# Mutations in a minibinder against a bacterial DUF4399 domain-containing protein

Target sequence: MHPTVSMLAAMAAGTVFSASAFAQSARDIRGPSPLVAIENEPPAKLIVDPPLAEQLAQGLVFIQYRTENLRVVPVFGKGALDVSPRIGHLHITVDDAPWHFVDASGETVIVVGLTPGPHKVLFELADPTHRVITSETVSLTLPERKMEPNNK

Starting binder sequence: QARNYKFFVNDEEDLQIALDFLRKYVKASPEALAEAERALREAMKRGGQIQIIPDSPDEDGKFSFRFPEPR

Co-folded model of the target and the binder:
């Protein structure tokens, strides 16, 4: 008998990804193999919407996205590569930062604290081993804010 | 629905913007905000990027935050 989804959820909350029970594959948690042979699955697609205009006008970046032929779930590791329909997650990079955020929720991406002016947000669709499958870049411009004594 | 917030904090002004956002949108307790301030200051040392996730509210409706750690 394999561990329950609750162990997976605990690992997704910031535990060790690849060295403990979280390393158990989705196959081990969810049971049977895919309905379609993995080599015949259609290509994964990433669709990223423009930032929501109302929030953008307030200096907040809200970006909705969806995937096709890939399920966004917080399950990682080499064993998860065999799951069908395909699973994965997102890497989010703002303005070519040397860091990215991981999003395995599928929910609206919210970014706070960007300066006024032009920005870009890179969405990378990744497999459970963090290898990038495809990507989309969203360009946006944040409006100037009201003058506040916040300069240095 | 709790959301996953990404913050960029390069200086003290950005820090105050981040705290004001959490106060406005999340209704965080003073203790949770103090915890978030400490985490945001640590993020400034590492490149100014941080992810902040509100926990479910307790029986009094008060939130604390989780700060996902690298693996």
């Amino acid at each position: 008998m394999h561990p329950t989804v609750s162990m997976l959820a605990a690992m997704a909350a910031g535990t060790v990804f690849s060295a403990s029970a979280f390393a158990q594959s989705a196959r081990d948690i969810r049971g049977p193999s895919p309905l379609v042979a993995i080599e015949n699955e259609p290509p994964a697609k990433l669709i990223v919407d423009p930032p929501l205009a109302e929030q953008l006008a307030q200096g907040l970046v809200f970006i909705q996205y969806r995937t096709e032929n890939l399920r966004v779930v917080p399950v990682f590791g080499k064993g998860a590569l065999d799951v069908s329909p395909r699973i994965g997650h997102l890497h989010i990079t703002v303005d070519d930062a040397p860091w990215h955020f991981v999003d395995a929720s599928g929910e609206t991406v919210i970014v706070v604290g960007l300066t006024p002016g032009p920005h870009k947000v890179l969405f990378e669709l990744a497999d459970p081993t963090h290898r990038v499958i495809t990507s989309e870049t969203v360009s946006l411009t944040l409006p100037e804010r009201k003058m506040e004594p916040n300069n240095k | 629905q709790a959301r996953n917030y990404k913050f960029f904090v390069n200086d003290e002004e950005d820090l105050q913007i981040a705290l004001d956002f959490l106060r406005k949108y999340v209704k965080a307790s003073p203790e949770a905000l103090a915890e978030a301030e400490r985490a945001l200051r640590e993020a400034m040392k590492r490149g100014g990027q941080i992810q902040i996730i509100p926990d479910s509210p307790d029986e009094d409706g008060k939130f604390s935050f989780r700060f996902p750690e690298p693996r």

All structures here are computed, and every effect on binding is a prediction rather than a measurement.

## The binder's first strand and terminal loops

Round 1 combines the loop mutations N4Y and R71W with Y5K in the binder's first strand, and is computed to be unfavorable. Neither this variant nor the starting design docks reliably, so contacts cannot explain the difference. The starting design is retained.

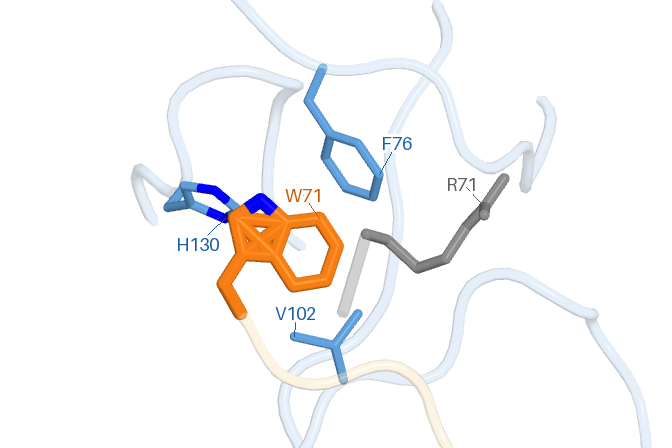
R71W near target Phe76, Val102 and His130, with the old binder laid onto the new pose; the old side chain is gray, the new one orange and target residues blue. Only one of the repeated predictions is pictured each time, with dashes for its possible hydrogen bonds; a bond that most other predictions lack is treated as absent in the text.

Round 2 tests E69I in the binder's C-terminal tail, and the variant is inferior by the score. Its placement on the target remains uncertain, leaving no structural explanation, and the mutation is dropped.

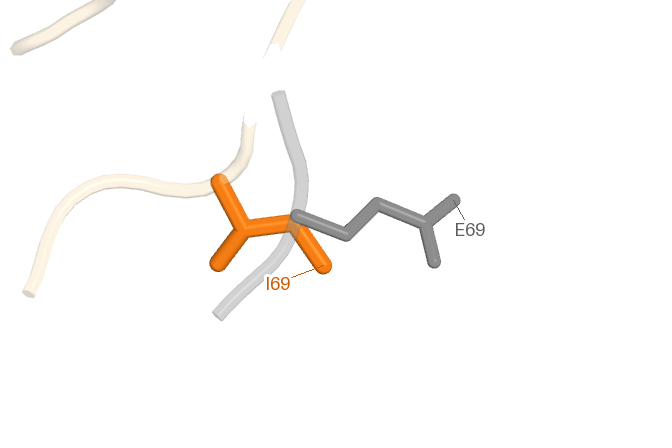
E69I, with no target residue close enough to be drawn.

Round 3 pairs K6Y in the first strand with D14R in the first helix, and the modelled interface improves greatly. The binder now adopts a defined pose. Its Tyr6 packs against target Phe101, Asp103, Val109 and Val111 and hydrogen-bonds to Asp103, while its backbone pairs with target Ile110 and Val112. Binder Arg14 rests against target Gly113. Tyrosine plausibly suits its site by offering a ring to the hydrophobic residues and a hydroxyl to the carboxylate, although this round cannot divide the credit. Both mutations are carried forward.

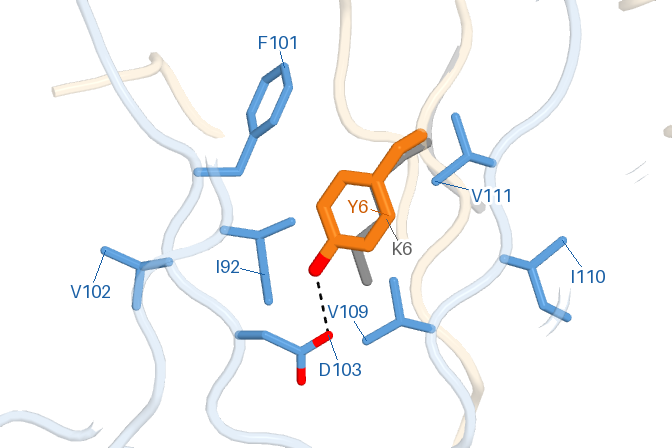
K6Y among target Phe101, Asp103, Val109 and Val111.

With Q1M, N4Q and Y6W, the round 4 variant is predicted to bind more weakly than the best design so far. Binder Trp6 keeps the backbone pairing and target Phe101, but loses Asp103, Val109 and Val111. In the N-terminal loop, Gln4 gives up the hydrogen bond from Asn4 to target Ser105, while Met1 adds contact with target Glu107. The larger indole may fit poorly, but its effect is not isolated. None of the mutations is kept.

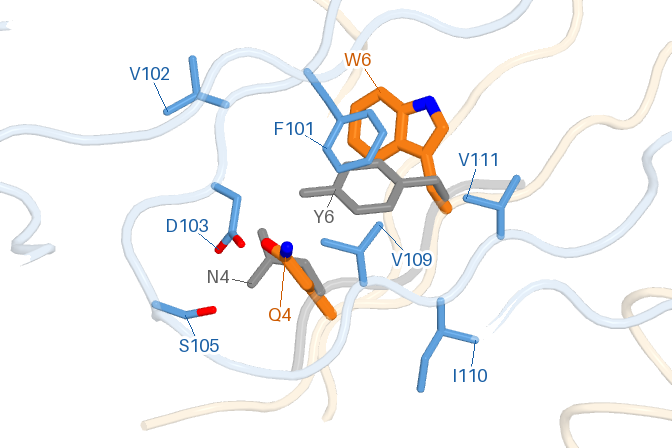
Y6W and N4Q near target Phe101, Asp103, Ser105 and Val111.

Round 5 takes Q1M alone, which is computed to be about neutral and is not adopted. Binder Gln1 lies against target Ser105, whereas Met1 only grazes target Glu107. The pose shifts, trading some N-terminal contacts for new ones in the tail. This suggests that the loss in round 4 owes more to N4Q or Y6W.

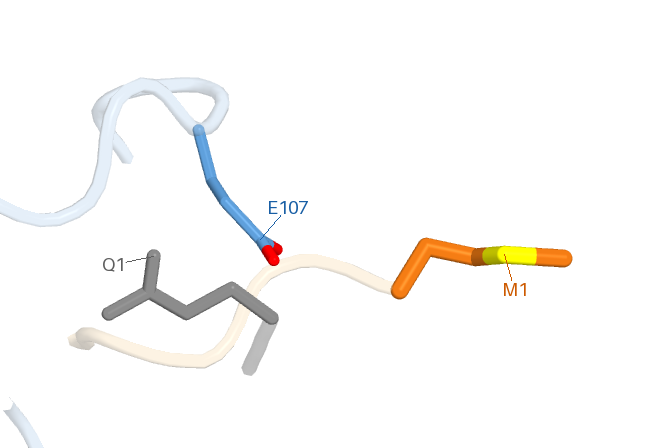
Q1M beside target Glu107, with the old binder laid onto the new pose.

## The binder's first helix and the surrounding strands and loops

In round 6, the loop mutation S56G leaves predicted binding essentially unchanged. Neither serine nor glycine makes persistent contact with the target here, which fits the lack of effect. The binder keeps Ser56.

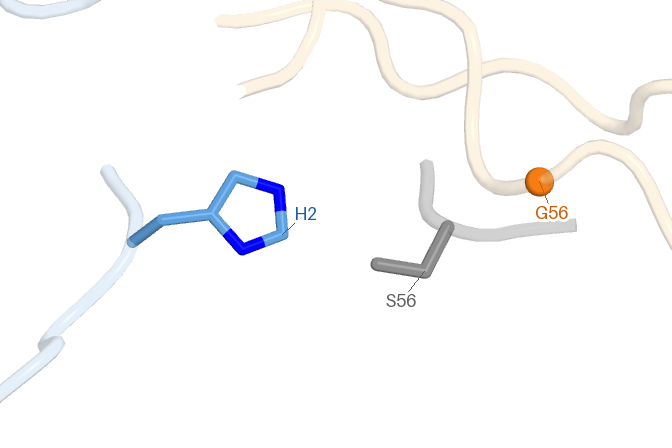
S56G with target His2.

Round 7 returns the first helix to its starting sequence with R14D, which is expected to reduce affinity. Binder Asp14 loses the packing against target Gly113 and only brushes target Arg145. Arginine's long side chain probably reaches this target loop where the short aspartate cannot. This single reversion shows that Arg14 contributes to the predicted gain of round 3, and it stays.

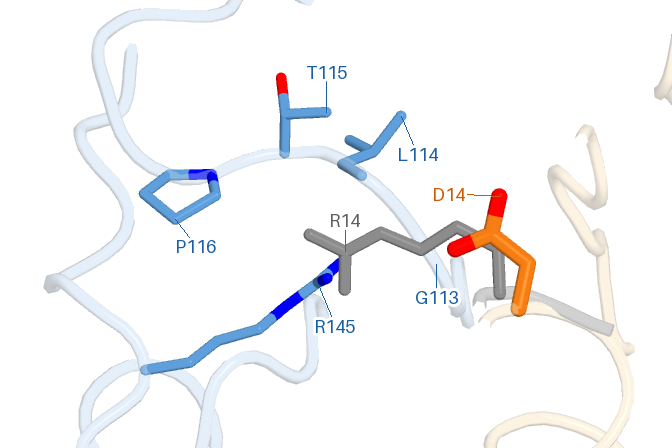
R14D near target Gly113, Leu114, Thr115 and Arg145.

Round 8 combines Y6F, R14D and P70Y, and the modelled interface deteriorates sharply. Binder Phe6 still sits among hydrophobic target residues, now including Ile92, but has no hydroxyl for target Asp103. In the tail, Tyr70 retains the proline's contact with target Phe101 and loses Trp99. Binder Asp14 forms a salt bridge with target Arg145, which evidently fails to compensate. The loss exceeds that of R14D alone, implying a further cost from Y6F, P70Y or both, and the set is discarded.

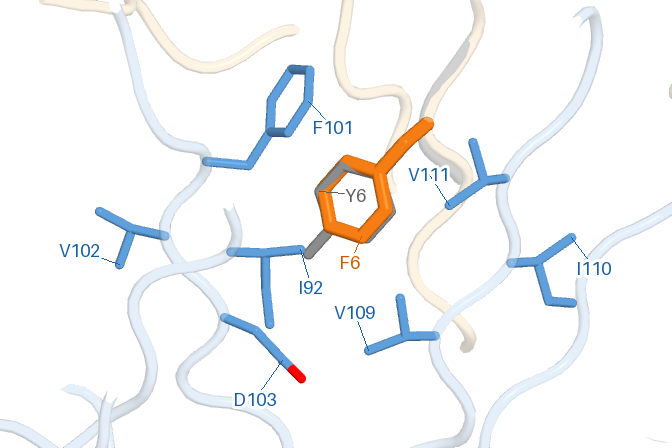
Y6F among target Ile92, Phe101, Asp103, Val109 and Val111.

R14K and F21Y, both in the first helix, are together computed to be strongly unfavorable in round 9. In the best design so far, Arg14 meets target Gly113 and Phe21 lies against target Leu60 and Val112; the variant has no dependable pose. Lysine keeps the charge but lacks the flat guanidinium group, and tyrosine brings a hydroxyl to a nonpolar patch. Either could be responsible, and neither is kept.

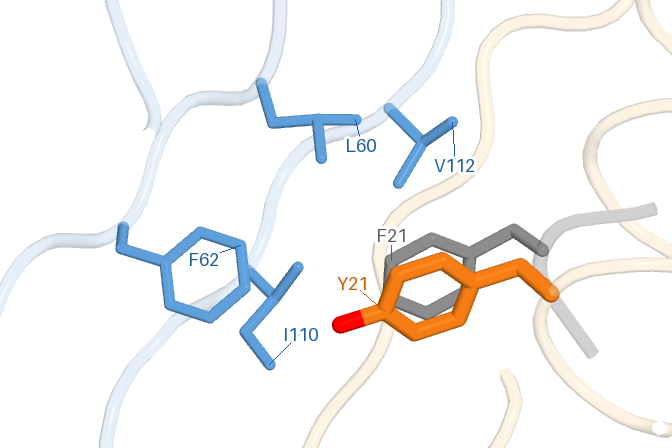
F21Y near target Leu60, Phe62, Ile110 and Val112.

Round 10 places Y6F and F8P in the first strand, giving a variant that is far inferior by the score. Binder Phe8 ordinarily contacts target Val94, Val111, Gly113 and Leu114 and forms a backbone hydrogen bond with Val112. Proline has no amide hydrogen and fits poorly in a strand, so disrupted pairing is a likely reason why docking becomes uncertain. Losing the Tyr6 hydroxyl may add to the damage. Both mutations are rejected.

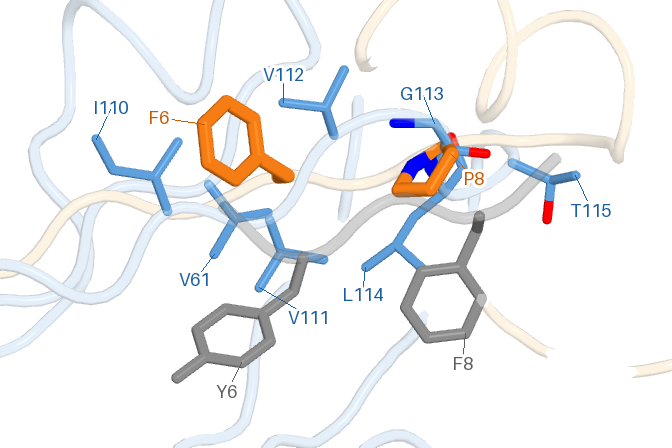
Y6F and F8P along target Ile110 to Thr115, with the variant laid onto the earlier design's pose.

Round 11 introduces A2Q and F7Y, and the binder is predicted to bind much more weakly. Binder Gln2 reaches target Phe62 and Ile110, whereas Ala2 only skims target Ser105. Tyr7 keeps the phenylalanine's contact with target Val112. However, the pose shifts, and binder Gln1, Arg3 and Asn4 lose their packing against target Ser105, Ile110 and Asp103, respectively. Displacement of this loop may outweigh the new contacts, and the pair is set aside.

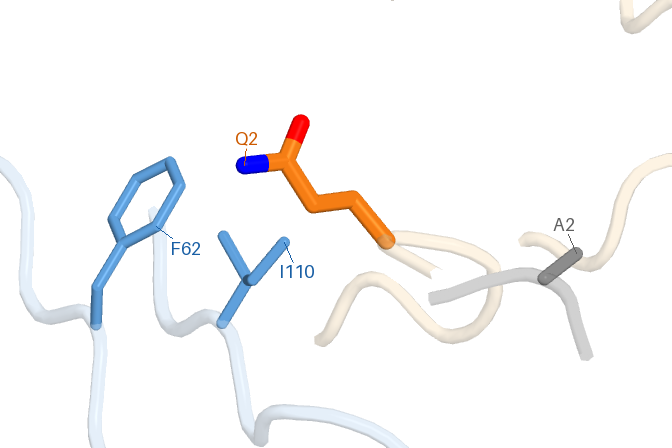
A2Q near target Phe62 and Ile110, with the old binder laid onto the new pose.

## The binder's third strand and C-terminal tail

Round 12 makes R66Q in the third strand, which is expected to enhance affinity. Binder Arg66 has no lasting target contact, and Gln66 only lightly touches target Phe101. The tail rearranges: Pro68 settles against target Trp99 and Phe101, and Glu69 replaces Arg71 as the backbone partner of target His100. Similar contacts appear without benefit in round 5, so they do not fully explain the gain. R66Q joins the best design so far.

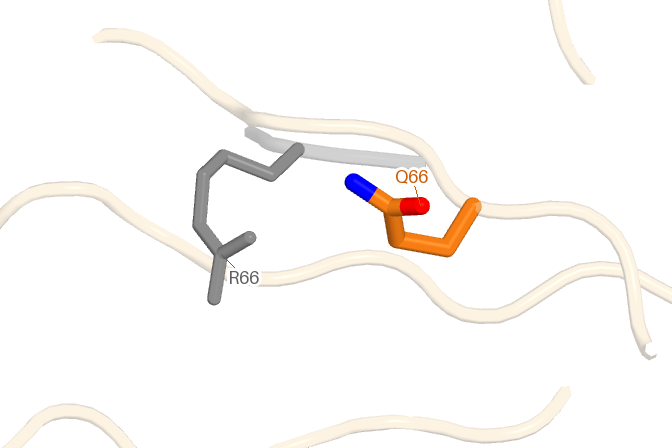
R66Q, with the old binder laid onto the new pose and no target residue close enough to be drawn.

When round 13 applies R14D and E69I, the modelled interface deteriorates severely. Beforehand, binder Arg14 packs against target Gly113 and hydrogen-bonds to its backbone, while Glu69 pairs with target His100. Afterwards, the binder cannot be placed with confidence. Each mutation is also unfavorable alone in an earlier background, so both may contribute, and neither is retained.

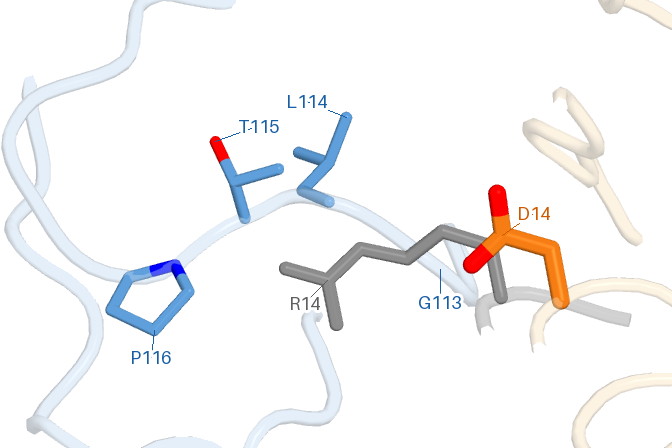
R14D beside target Gly113, Leu114, Thr115 and Pro116.

## The paired strands and the binder's N-terminal loop

Round 14 brings together N4H, Y5W and D20N, a set computed to be highly unfavorable. Binder His4 rests on target Ser105 in place of the glancing contacts of Asn4, and Trp5 lies against target Ile110 as Tyr5 does. In the first helix, Asn20 loses the aspartate's marginal contact with target Asn150. These modest changes do not account for so large a loss. The best design so far stands.

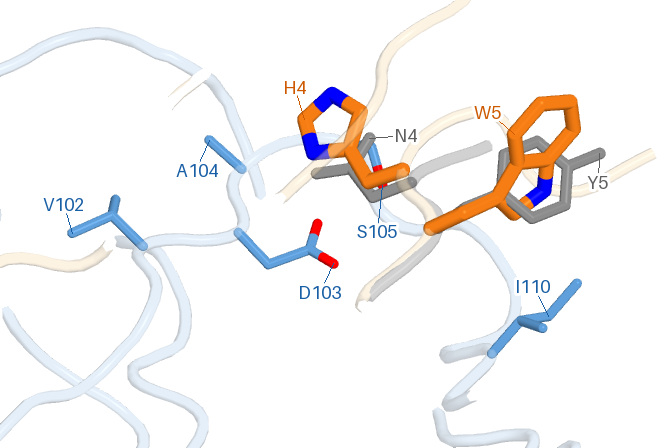
N4H and Y5W near target Asp103, Ser105 and Ile110.

The round 15 variant carries F8M, M44A and E69I and is inferior by the score. Binder Met8 preserves the backbone bond to target Val112 and most of the Phe8 packing, but exchanges target Val94 for Trp99. Binder Ile69 still pairs with target His100. Position 44, in the second helix, makes no stable target contact with either side chain. The pose shifts, perhaps because alanine alters the binder's own packing, although the cause is not isolated. The variant is not retained.

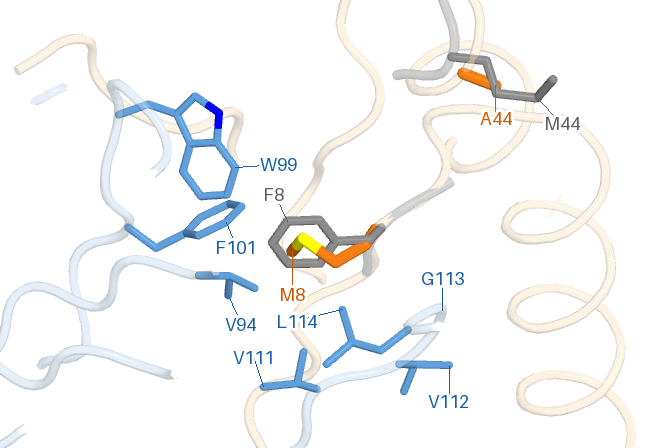
F8M and M44A with target Val94, Trp99, Val111 and Leu114, and the old binder laid onto the new pose.

Round 16 combines N4S, F8M and E69I, and this variant is predicted to bind more tightly than the best design so far. Binder Met8 keeps all the target partners of Phe8, including Val94, and Ile69 keeps the backbone bond to target His100. Ser4, like Asn4, touches the target only lightly. Elsewhere, binder Arg3 gains a salt bridge with target Glu107, Gln1 reaches target Ala104, and Gln49 hydrogen-bonds to target Trp99, while binder Phe21, Pro70 and Arg71 lose some packing. The smaller serine may let the N-terminal loop settle closer, but the contrast with round 15 could reflect adding N4S, keeping Met44, or both. All three mutations are adopted.

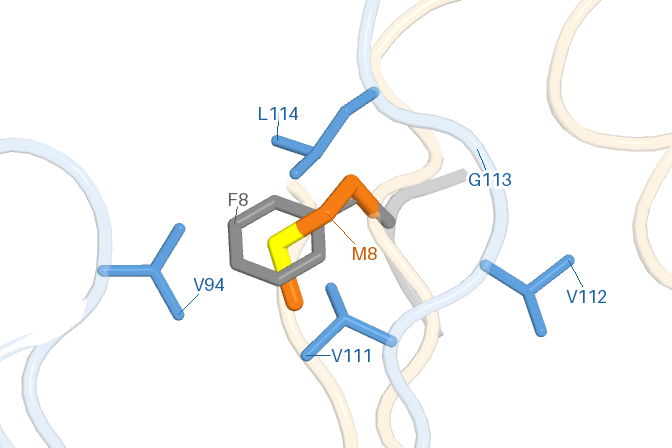
F8M among target Val94, Val111, Val112, Gly113 and Leu114.

## The interface as a whole

The best design overall comes from round 16 and carries N4S, K6Y, F8M, D14R, R66Q and E69I. It has a confidently modelled interface and is far superior to the starting design by the score.

Final binder sequence: QARSYYFMVNDEERLQIALDFLRKYVKASPEALAEAERALREAMKRGGQIQIIPDSPDEDGKFSFQFPIPR

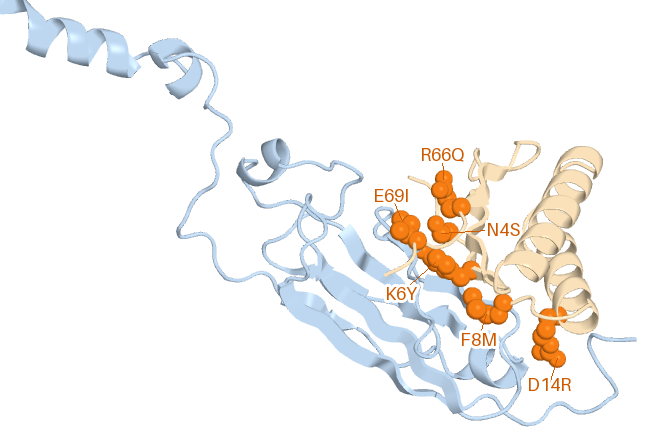
The final complex, with the target pale blue, the binder pale orange and side chains that differ from the start as orange spheres.

The predictions favor a binder strand that pairs with the target backbone at Ile110 and Val112 and covers the hydrophobic surface around it. Tyrosine is preferred at binder position 6, where it combines packing against target Phe101, Val109 and Val111 with a hydrogen bond to Asp103. Position 8 accepts a sizeable nonpolar side chain, phenylalanine or methionine, facing target Val94 and Leu114. The binder's aromatic Tyr5 covers target Ile110, and its Phe7 and Phe21 cover target Val112, with Phe21 also reaching Leu60.

Around this core, the models favor arginine at binder position 14, reaching the target loop from Gly113 to Thr115, and glutamine over arginine at position 66. Binder Gln49, Gln51 and the tail line the target from Pro98 to Val102. Position 69 bonds through its backbone, with no demonstrated need for isoleucine.

The clearest thing to avoid is aspartate at binder position 14. The predictions also argue against proline in the pairing strand, phenylalanine or tryptophan at position 6, replacing Tyr5, and added hydroxyls at positions 7 and 21, although each of these is tested only alongside other mutations.